# Mutating a minibinder against a cupin domain protein

The target was a cupin domain-containing protein from the Terrabacteria group.

Target sequence: MDAWELAQLEAARAAAGRLYHEFLSVPDLSAGLYVLEAGATDPQTPHTEDELYVVVSGRARVTVVDQERPVEAGSLVFVAAGVPHRFHEVEERLVLIVVFGPAEYARRGR

Starting binder: GPLLSPEQRERLREQLHKALRELKTDMMDAIAQMPEAEMEAAQKVAGEALDEVDEALEERIEESSDVEAVEQSIARGKAGFQAFLRKLAQ

Modelled complex:
């Protein structure tokens, strides 16, 4: 059984000094913790995989192509492969779980 | 010598893909430290550079007969891209 606690994931991410900390990677999915500080600009680049975002805490907005909405703890956002998106107007430190399907890069070289 | 087996190639691709995921996170971290006005251009330049690393190393896996040589190429490609990111952030 592989299990994690959010506090452990956050400590690992902070110790590494990274925005994104991957904690699970198997062929059919990967997952990580993504943190944007209040006022930060989302530096991510487009992904070729489907993505599910789970907002653990914080307050911001997300834009997916031409649709925009607020997000807060408990928000779930699905973004299909290749669809442009960004988090912005991060009013409170945004803590996200991100799940990719399949694992990022897993389809490359096939 | 003979080309690598399908099983050897798969293991090398797994190593390559792990390295690319780490580099993409390195890229996000580096870009996050830049002035907002520079981020879009940096995302484009760095994203294209990372795609070139990926393409070159995928080709090495397909064409090589030496697992250790490919592993060294992955390590050098990773170090080279990390050096590129340091220059980009200056």
């Amino acid at each position: 059984m592989d299990a994690w606690e959010l506090a452990q994931l956050e400590a690992a991410r902070a110790a590494a000094g990274r925005l994104y900390h991957e904690f699970l990677s198997v062929p059919d999915l990967s997952a990580g913790l993504y943190v944007l500080e209040a006022g930060a600009t989302d530096p991510q680049t487009p992904h070729t995989e489907d993505e599910l975002y789970v907002v653990v805490s914080g307050r911001a907005r997300v834009t997916v192509v031409d649709q925009e909405r607020p997000v807060e703890a408990g928000s779930l956002v699905f973004v299909a492969a290749g669809v442009p998106h960004r988090f912005h107007e991060v009013e409170e430190r945004l803590v996200l779980i991100v799940v990719f399907g399949p694992a990022e890069y897993a389809r490359r070289g096939r | 010598g003979p080309l690598l087996s399908p099983e050897q190639r798969e293991r090398l691709r797994e190593q390559l893909h792990k390295a690319l995921r780490e580099l993409k996170t390195d890229m996000m971290d580096a870009i996050a430290q830049m002035p907002e006005a520079e981020m879009e251009a940096a995302q484009k330049v760095a994203g294209e550079a990372l795609d070139e690393v990926d393409e070159a190393l995928e080709e090495r896996i397909e064409e090589s007969s030496d697992v250790e040589a490919v592993e060294q190429s992955i390590a050098r490609g990773k170090a080279g891209f990390q050096a590129f990111l340091r220059k980009l952030a200056q």

Every structure and every effect on binding described here came from computation, not measurement.

## p.His17Arg

Against the target, the p.His17Arg mutant was predicted to perform on a par with its parent, the starting design. In the binder's first helix, arginine lay against target Tyr105 and Ala106 as histidine had, but lost the hydrogen bond to the Tyr105 backbone. Binder Glu10 also gave up its salt bridge to target Arg110. We kept the parent.

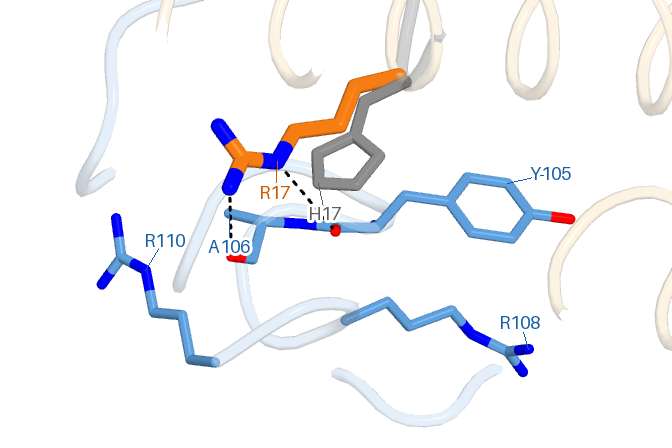
Binder p.His17Arg, with the old side chain gray, the new one orange, and target Tyr105, Ala106, Arg108 and Arg110 blue. Only one of the repeated predictions is pictured each time, with dashes for its possible hydrogen bonds; the text follows the consensus of the predictions, so the two can differ.

## p.Gln43Met + p.Asp51Thr

Carrying these second-helix mutations, the modelled complex appeared as stable as the parent's. Binder Gln43 had hydrogen-bonded to the backbone of target Pro43 and Gln44, whereas methionine simply rested on Pro43. Position 51 went from grazing the target to no lasting contact. Those hydrogen bonds seemed dispensable here, but the parent stayed.

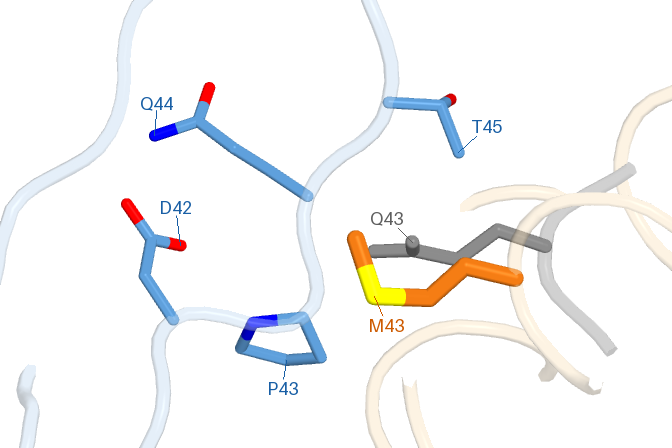
Binder p.Gln43Met beside target Asp42, Pro43, Gln44 and Thr45.

## p.Arg21Thr + p.Thr25Lys + p.Asp29Glu

With these three mutations, the binder was severely impaired in predicted binding, and no reliable pose emerged. In the parent, binder Arg21 had formed a salt bridge with target Glu22, while binder Thr25 and Asp29 met target Arg18, the aspartate through another salt bridge. Disturbing both charge pairs may have been too much, though we could not assign the blame.

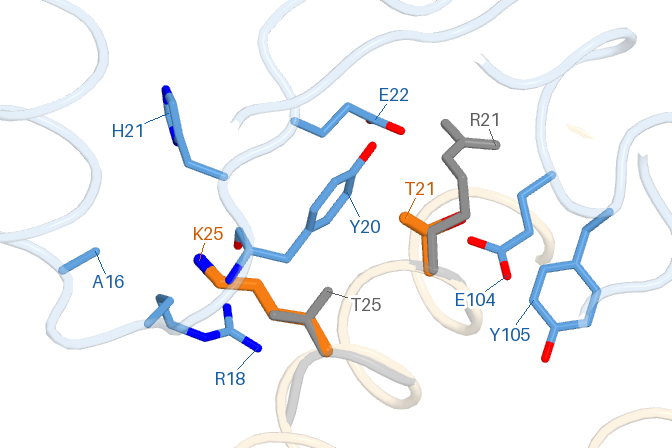
Binder p.Arg21Thr and p.Thr25Lys laid onto the parent's pose, near target Arg18, Tyr20, Glu22, Glu104 and Tyr105.

## p.Thr25Tyr

After p.Thr25Tyr, the predicted affinity was higher. Threonine, in the first helix, had leaned on target Arg18 and Tyr20. Tyrosine kept the Tyr20 contact, hydrogen-bonded to Arg18 through its own backbone, and reached target Glu22 with both packing and a hydrogen bond. That longer reach plausibly helped, although binder Met28 lost touch with target Tyr34. This mutant became the parent.

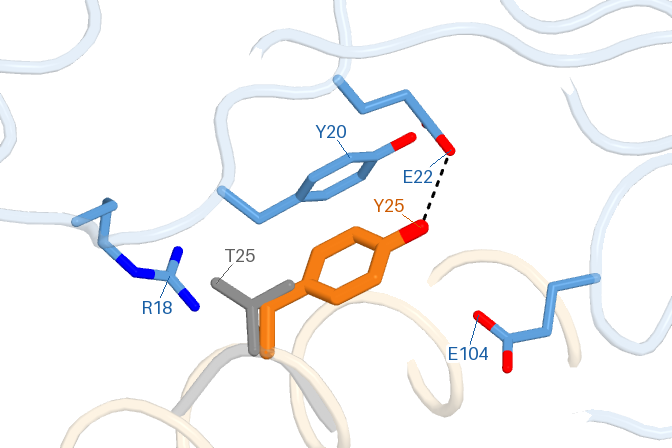
Binder p.Thr25Tyr among target Arg18, Tyr20, Glu22 and Glu104.

## p.Tyr25His

For predicted binding, p.Tyr25His was inconsequential. The smaller ring still met target Tyr20 but traded target Glu22 for a hydrogen bond to Glu104, which lost its salt bridge with binder Lys24. One polar partner apparently stood in for another. We kept tyrosine.

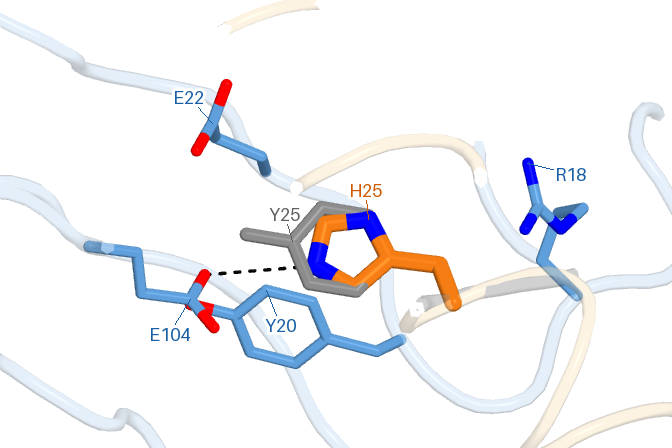
Binder p.Tyr25His with target Arg18, Tyr20, Glu22 and Glu104.

## p.Tyr25Gly + p.Asp51Glu

This double mutant was predicted to perform about as well as the parent. Glycine gave up the ring's contacts and only brushed target Arg18, and binder Glu51 found no stable partner. Binder Met27 did settle against target Thr45, but the contacts did not really explain why losing tyrosine cost so little. The parent remained.

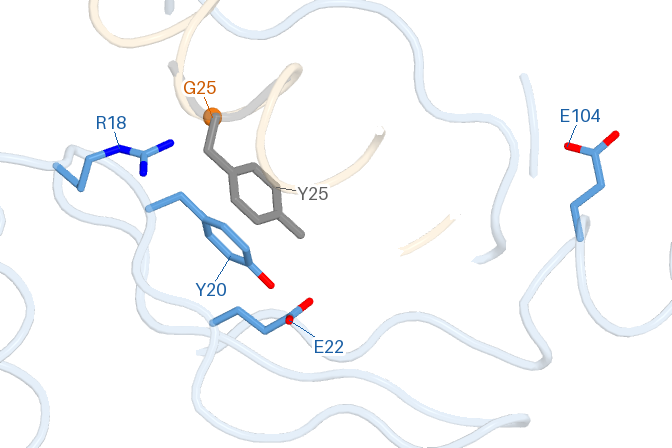
Binder p.Tyr25Gly near target Arg18, Tyr20, Glu22 and Glu104.

## p.Asp26Asn + p.Met28Lys + p.Glu58Ser

Carrying these mutations, the modelled complex appeared far less stable, with no dependable pose. Binder Asp26 had paired with target Arg18, Met28 had nestled against target Tyr20 and Gln44, and Glu58 had been peripheral. Neutralizing a salt bridge and putting charge into a packed site were both plausible causes.

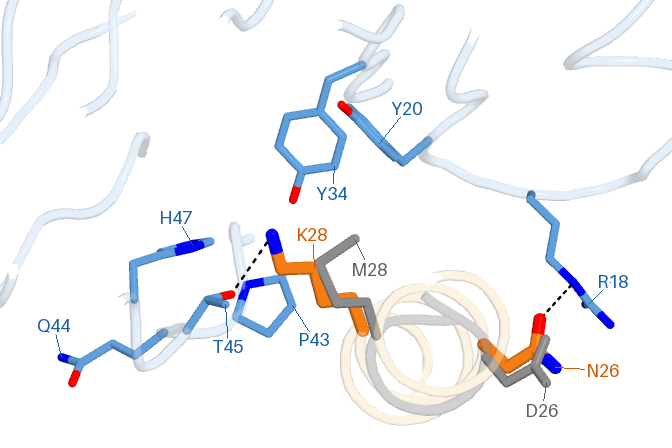
Binder p.Met28Lys and p.Asp26Asn with target Arg18, Tyr20, Tyr34, Pro43, Gln44, Thr45 and His47.

## p.Leu20Lys + p.Ile31Tyr + p.Leu50Phe

Here the binder was essentially unchanged in predicted binding. Its Leu20 had lain against target Tyr105 and its Leu50 had skimmed that ring; neither replacement held a contact. Binder Tyr31 sat on target Pro43 as isoleucine had. Binder Met39 gained contact with that proline, while Ala32 lost it and Lys24 shed a hydrogen bond and a salt bridge. We carried none of these mutations forward.

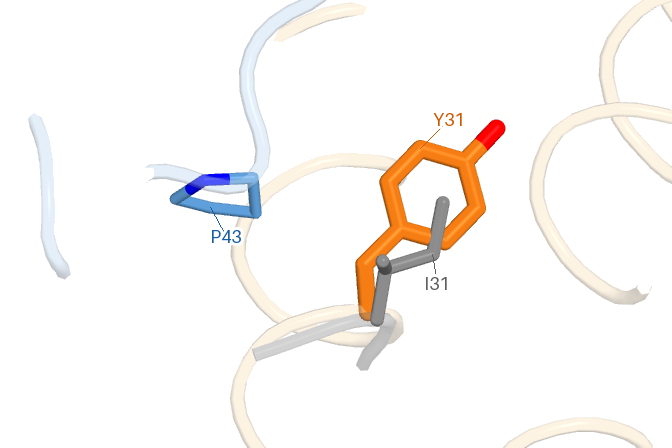
Binder p.Ile31Tyr beside target Pro43.

## p.His17Arg + p.Glu58Trp

After this pair, the computed affinity rose. Binder Arg17 kept histidine's contacts with target Tyr105 and added packing on Ala106 and a hydrogen bond to the Arg108 backbone. In the second helix, Glu58 had hardly reached target Arg108 and Gly109, but tryptophan lay against both, as suits a broad ring beside an arginine and an exposed backbone.

Arg17 alone had made no difference earlier, which hinted at tryptophan or the combination, but tryptophan was never tried alone. Both entered the new parent.

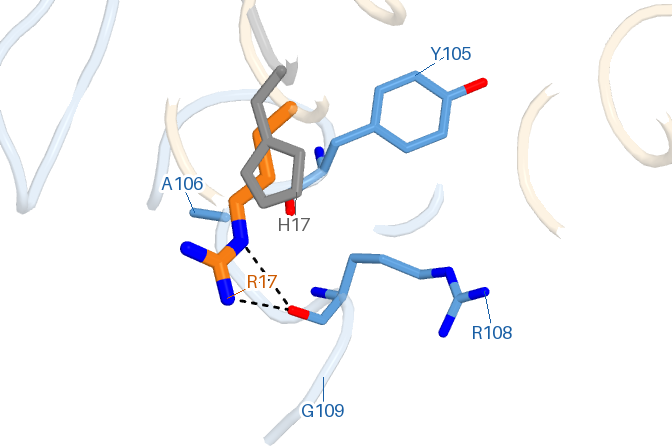
Binder p.His17Arg with target Tyr105, Ala106, Arg108 and Gly109.

## p.Met39Asp + p.Asp54Glu

For predicted binding, these second-helix mutations were very harmful, leaving no trustworthy pose. Binder Met39 had rested on target Thr41, and Asp54 had formed a salt bridge with target Arg108. Aspartate replaced a greasy side chain with a charge close to target Asp42, while glutamate lengthened an established charge partner. Either could have been responsible.

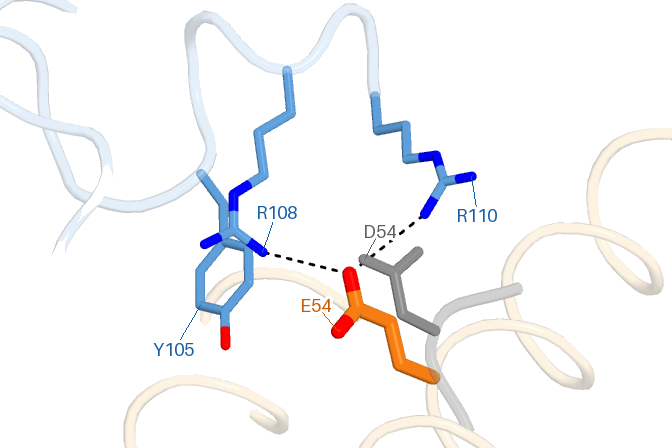
Binder p.Asp54Glu near target Tyr105, Arg108 and Arg110.

## p.Glu22Tyr + p.Met39Phe + p.Ser73Ala

Against the target, this mutant was predicted to outperform the parent. Binder position 22 had only grazed target Arg18; as tyrosine, it packed against and hydrogen-bonded to the target's Glu22, probably also easing repulsion between acids. Binder Phe39 extended methionine's contact with target Thr41 to Asp42 and Pro43, and aromatic rings often sit well on proline. Position 73, in the third helix, stayed clear of the target. All three passed into the new parent, their contributions unresolved.

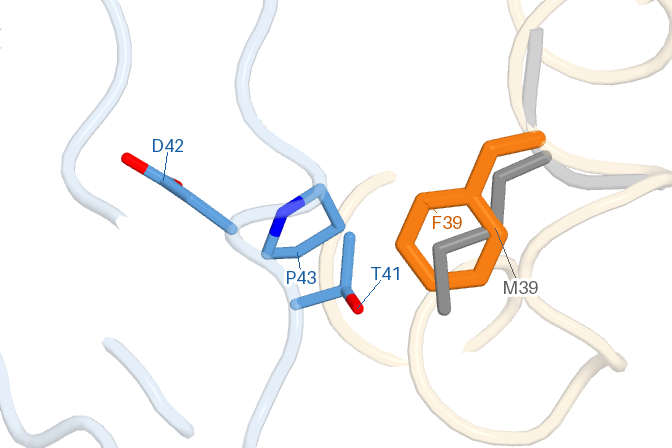
Binder p.Met39Phe against target Thr41, Asp42 and Pro43.

## p.Arg17Leu + p.Leu20Ile + p.Ala32Leu

Carrying these mutations, the complex appeared much less stable, and its predicted pose was uncertain. Binder Arg17 and Leu20 had both met target Tyr105, and Ala32 had touched target Pro43. Leucine could not supply arginine's side-chain hydrogen bonding and might have crowded the proline at position 32, but no pose was available to confirm either idea.

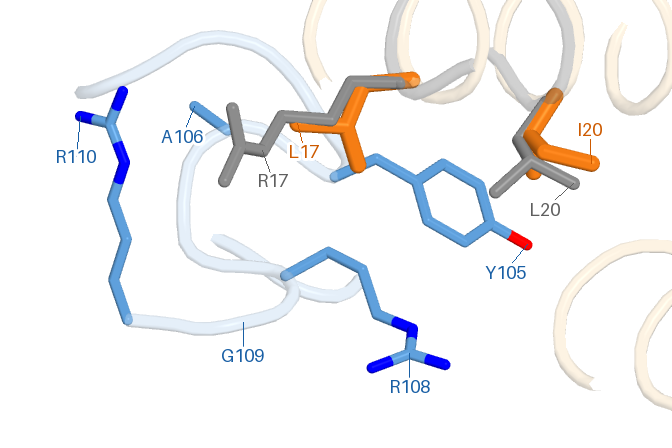
Binder p.Arg17Leu and p.Leu20Ile laid onto the parent's pose, beside target Tyr105, Ala106, Arg108, Gly109 and Arg110.

## p.Asp26Glu + p.Met27Lys + p.Glu55His

With this set, the binder was greatly impaired in predicted binding. Yet its Glu26 preserved the salt bridge to target Arg18, and positions 27 and 55 remained marginal. The losses lay elsewhere: binder Tyr22 and Met28 stopped packing on target Glu22 and Tyr20, respectively, and binder Lys24 lost its hydrogen bond to the target's Pro46 backbone. The first helix may have shifted.

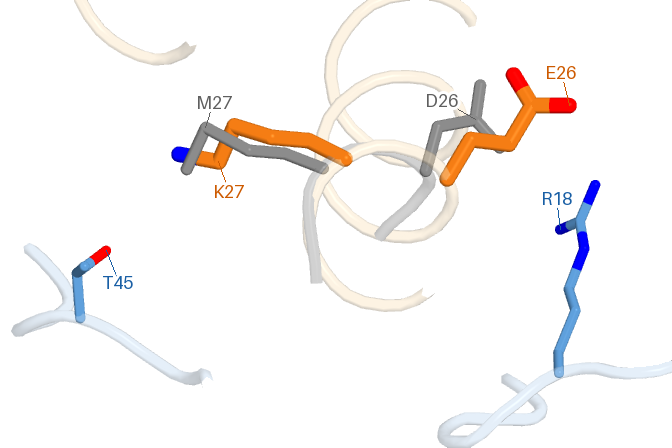
Binder p.Asp26Glu and p.Met27Lys with target Arg18 and Thr45.

## p.Tyr25Arg

After p.Tyr25Arg, the predicted affinity was far lower. Arginine still packed on target Tyr20 and Glu22 and even formed a salt bridge with the latter. Farther away, however, binder Glu10 and Glu14 both lost salt bridges to target Arg110, and binder Arg17 no longer packed on target Arg108. Since glycine had been tolerated in an earlier parent, I would suspect the long, positive side chain near target Arg18 more than the missing ring.

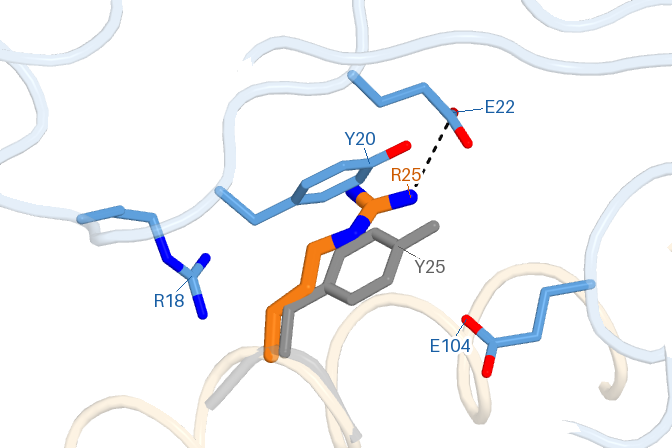
Binder p.Tyr25Arg among target Arg18, Tyr20, Glu22 and Glu104.

## p.Arg17Val + p.Phe39Val

For predicted binding, the two valines were harmful. Binder Val17 retained only target Tyr105, and Val39 only target Thr41. Both salt bridges to target Arg110 vanished too. These short side chains seemed unable to span the loops their predecessors had covered, and we kept the parent.

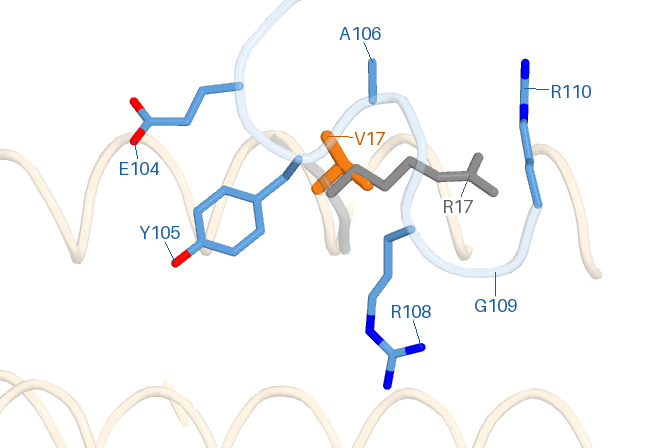
Binder p.Arg17Val beside the target stretch from Glu104 to Arg110.

## p.Arg17His + p.Tyr25Asn + p.Trp58Gln

This mutant was predicted to perform far worse than the parent. Binder His17 and Gln58 made no lasting target contact, and the salt bridges to target Arg110 disappeared. Binder Asn25 held target Tyr20 and gained a backbone hydrogen bond to Arg18, but lost target Glu22. Histidine had served in earlier parents, so the combined losses offered a likelier explanation than histidine alone.

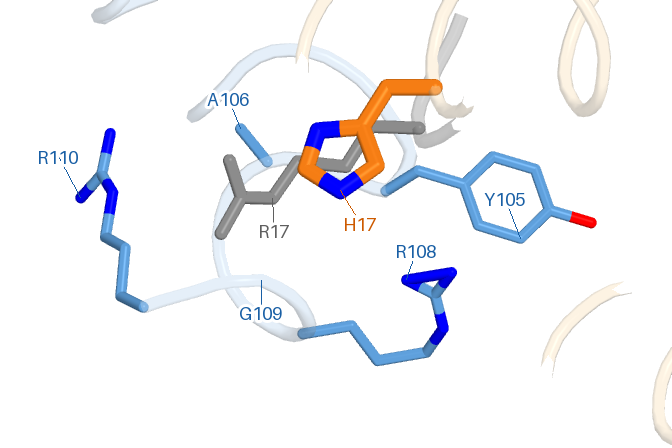
Binder p.Arg17His near target Tyr105, Ala106, Arg108, Gly109 and Arg110.

## What the target wanted from a binder

The best design carried p.His17Arg + p.Glu22Tyr + p.Thr25Tyr + p.Met39Phe + p.Glu58Trp + p.Ser73Ala. It was predicted to bind far better than the starting design, with a confidently modelled interface.

Final binder: GPLLSPEQRERLREQLRKALRYLKYDMMDAIAQMPEAEFEAAQKVAGEALDEVDEALWERIEESSDVEAVEQAIARGKAGFQAFLRKLAQ

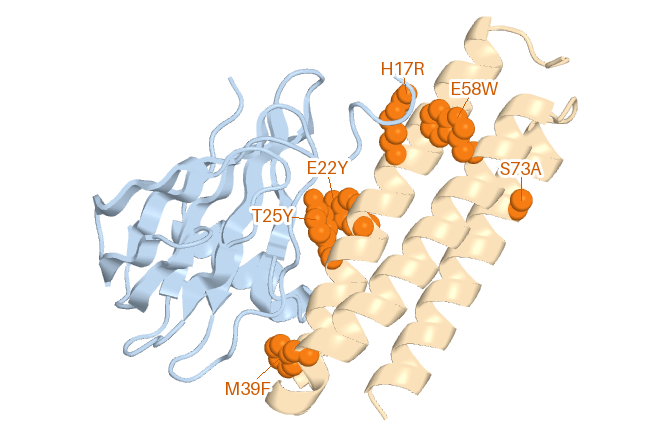
The final complex, with the target pale blue, the binder pale orange and the mutated side chains as orange spheres.

The predictions favored a first helix with well-matched charges. Binder Asp26 and Asp29 paired with target Arg18, binder Arg21 and Lys24 with target Glu22 and Glu104, and binder Glu10 and Glu14 with target Arg110. Among them, the uncharged binder Met28 packed against target Tyr20, Tyr34 and Gln44.

Around that core, the models favored large side chains lying across the target's surface. Binder tyrosines at 22 and 25 met target Glu22, and binder Phe39 covered the loop from Thr41 to Pro43. Binder Arg17, Asp54 and Trp58 gathered around target Arg108. Only Tyr25 showed a benefit in isolation, and even it could be replaced by histidine. Binder positions 31, 43 and 51 tolerated the substitutions tried.

The clearest thing to avoid was arginine at binder position 25. More tentatively, because they came in combinations, the predictions disfavored new charges at 27, 28 or 39, shorter side chains at 17, 21 or 39, and altering the aspartates at 26, 29 or 54, even to glutamate.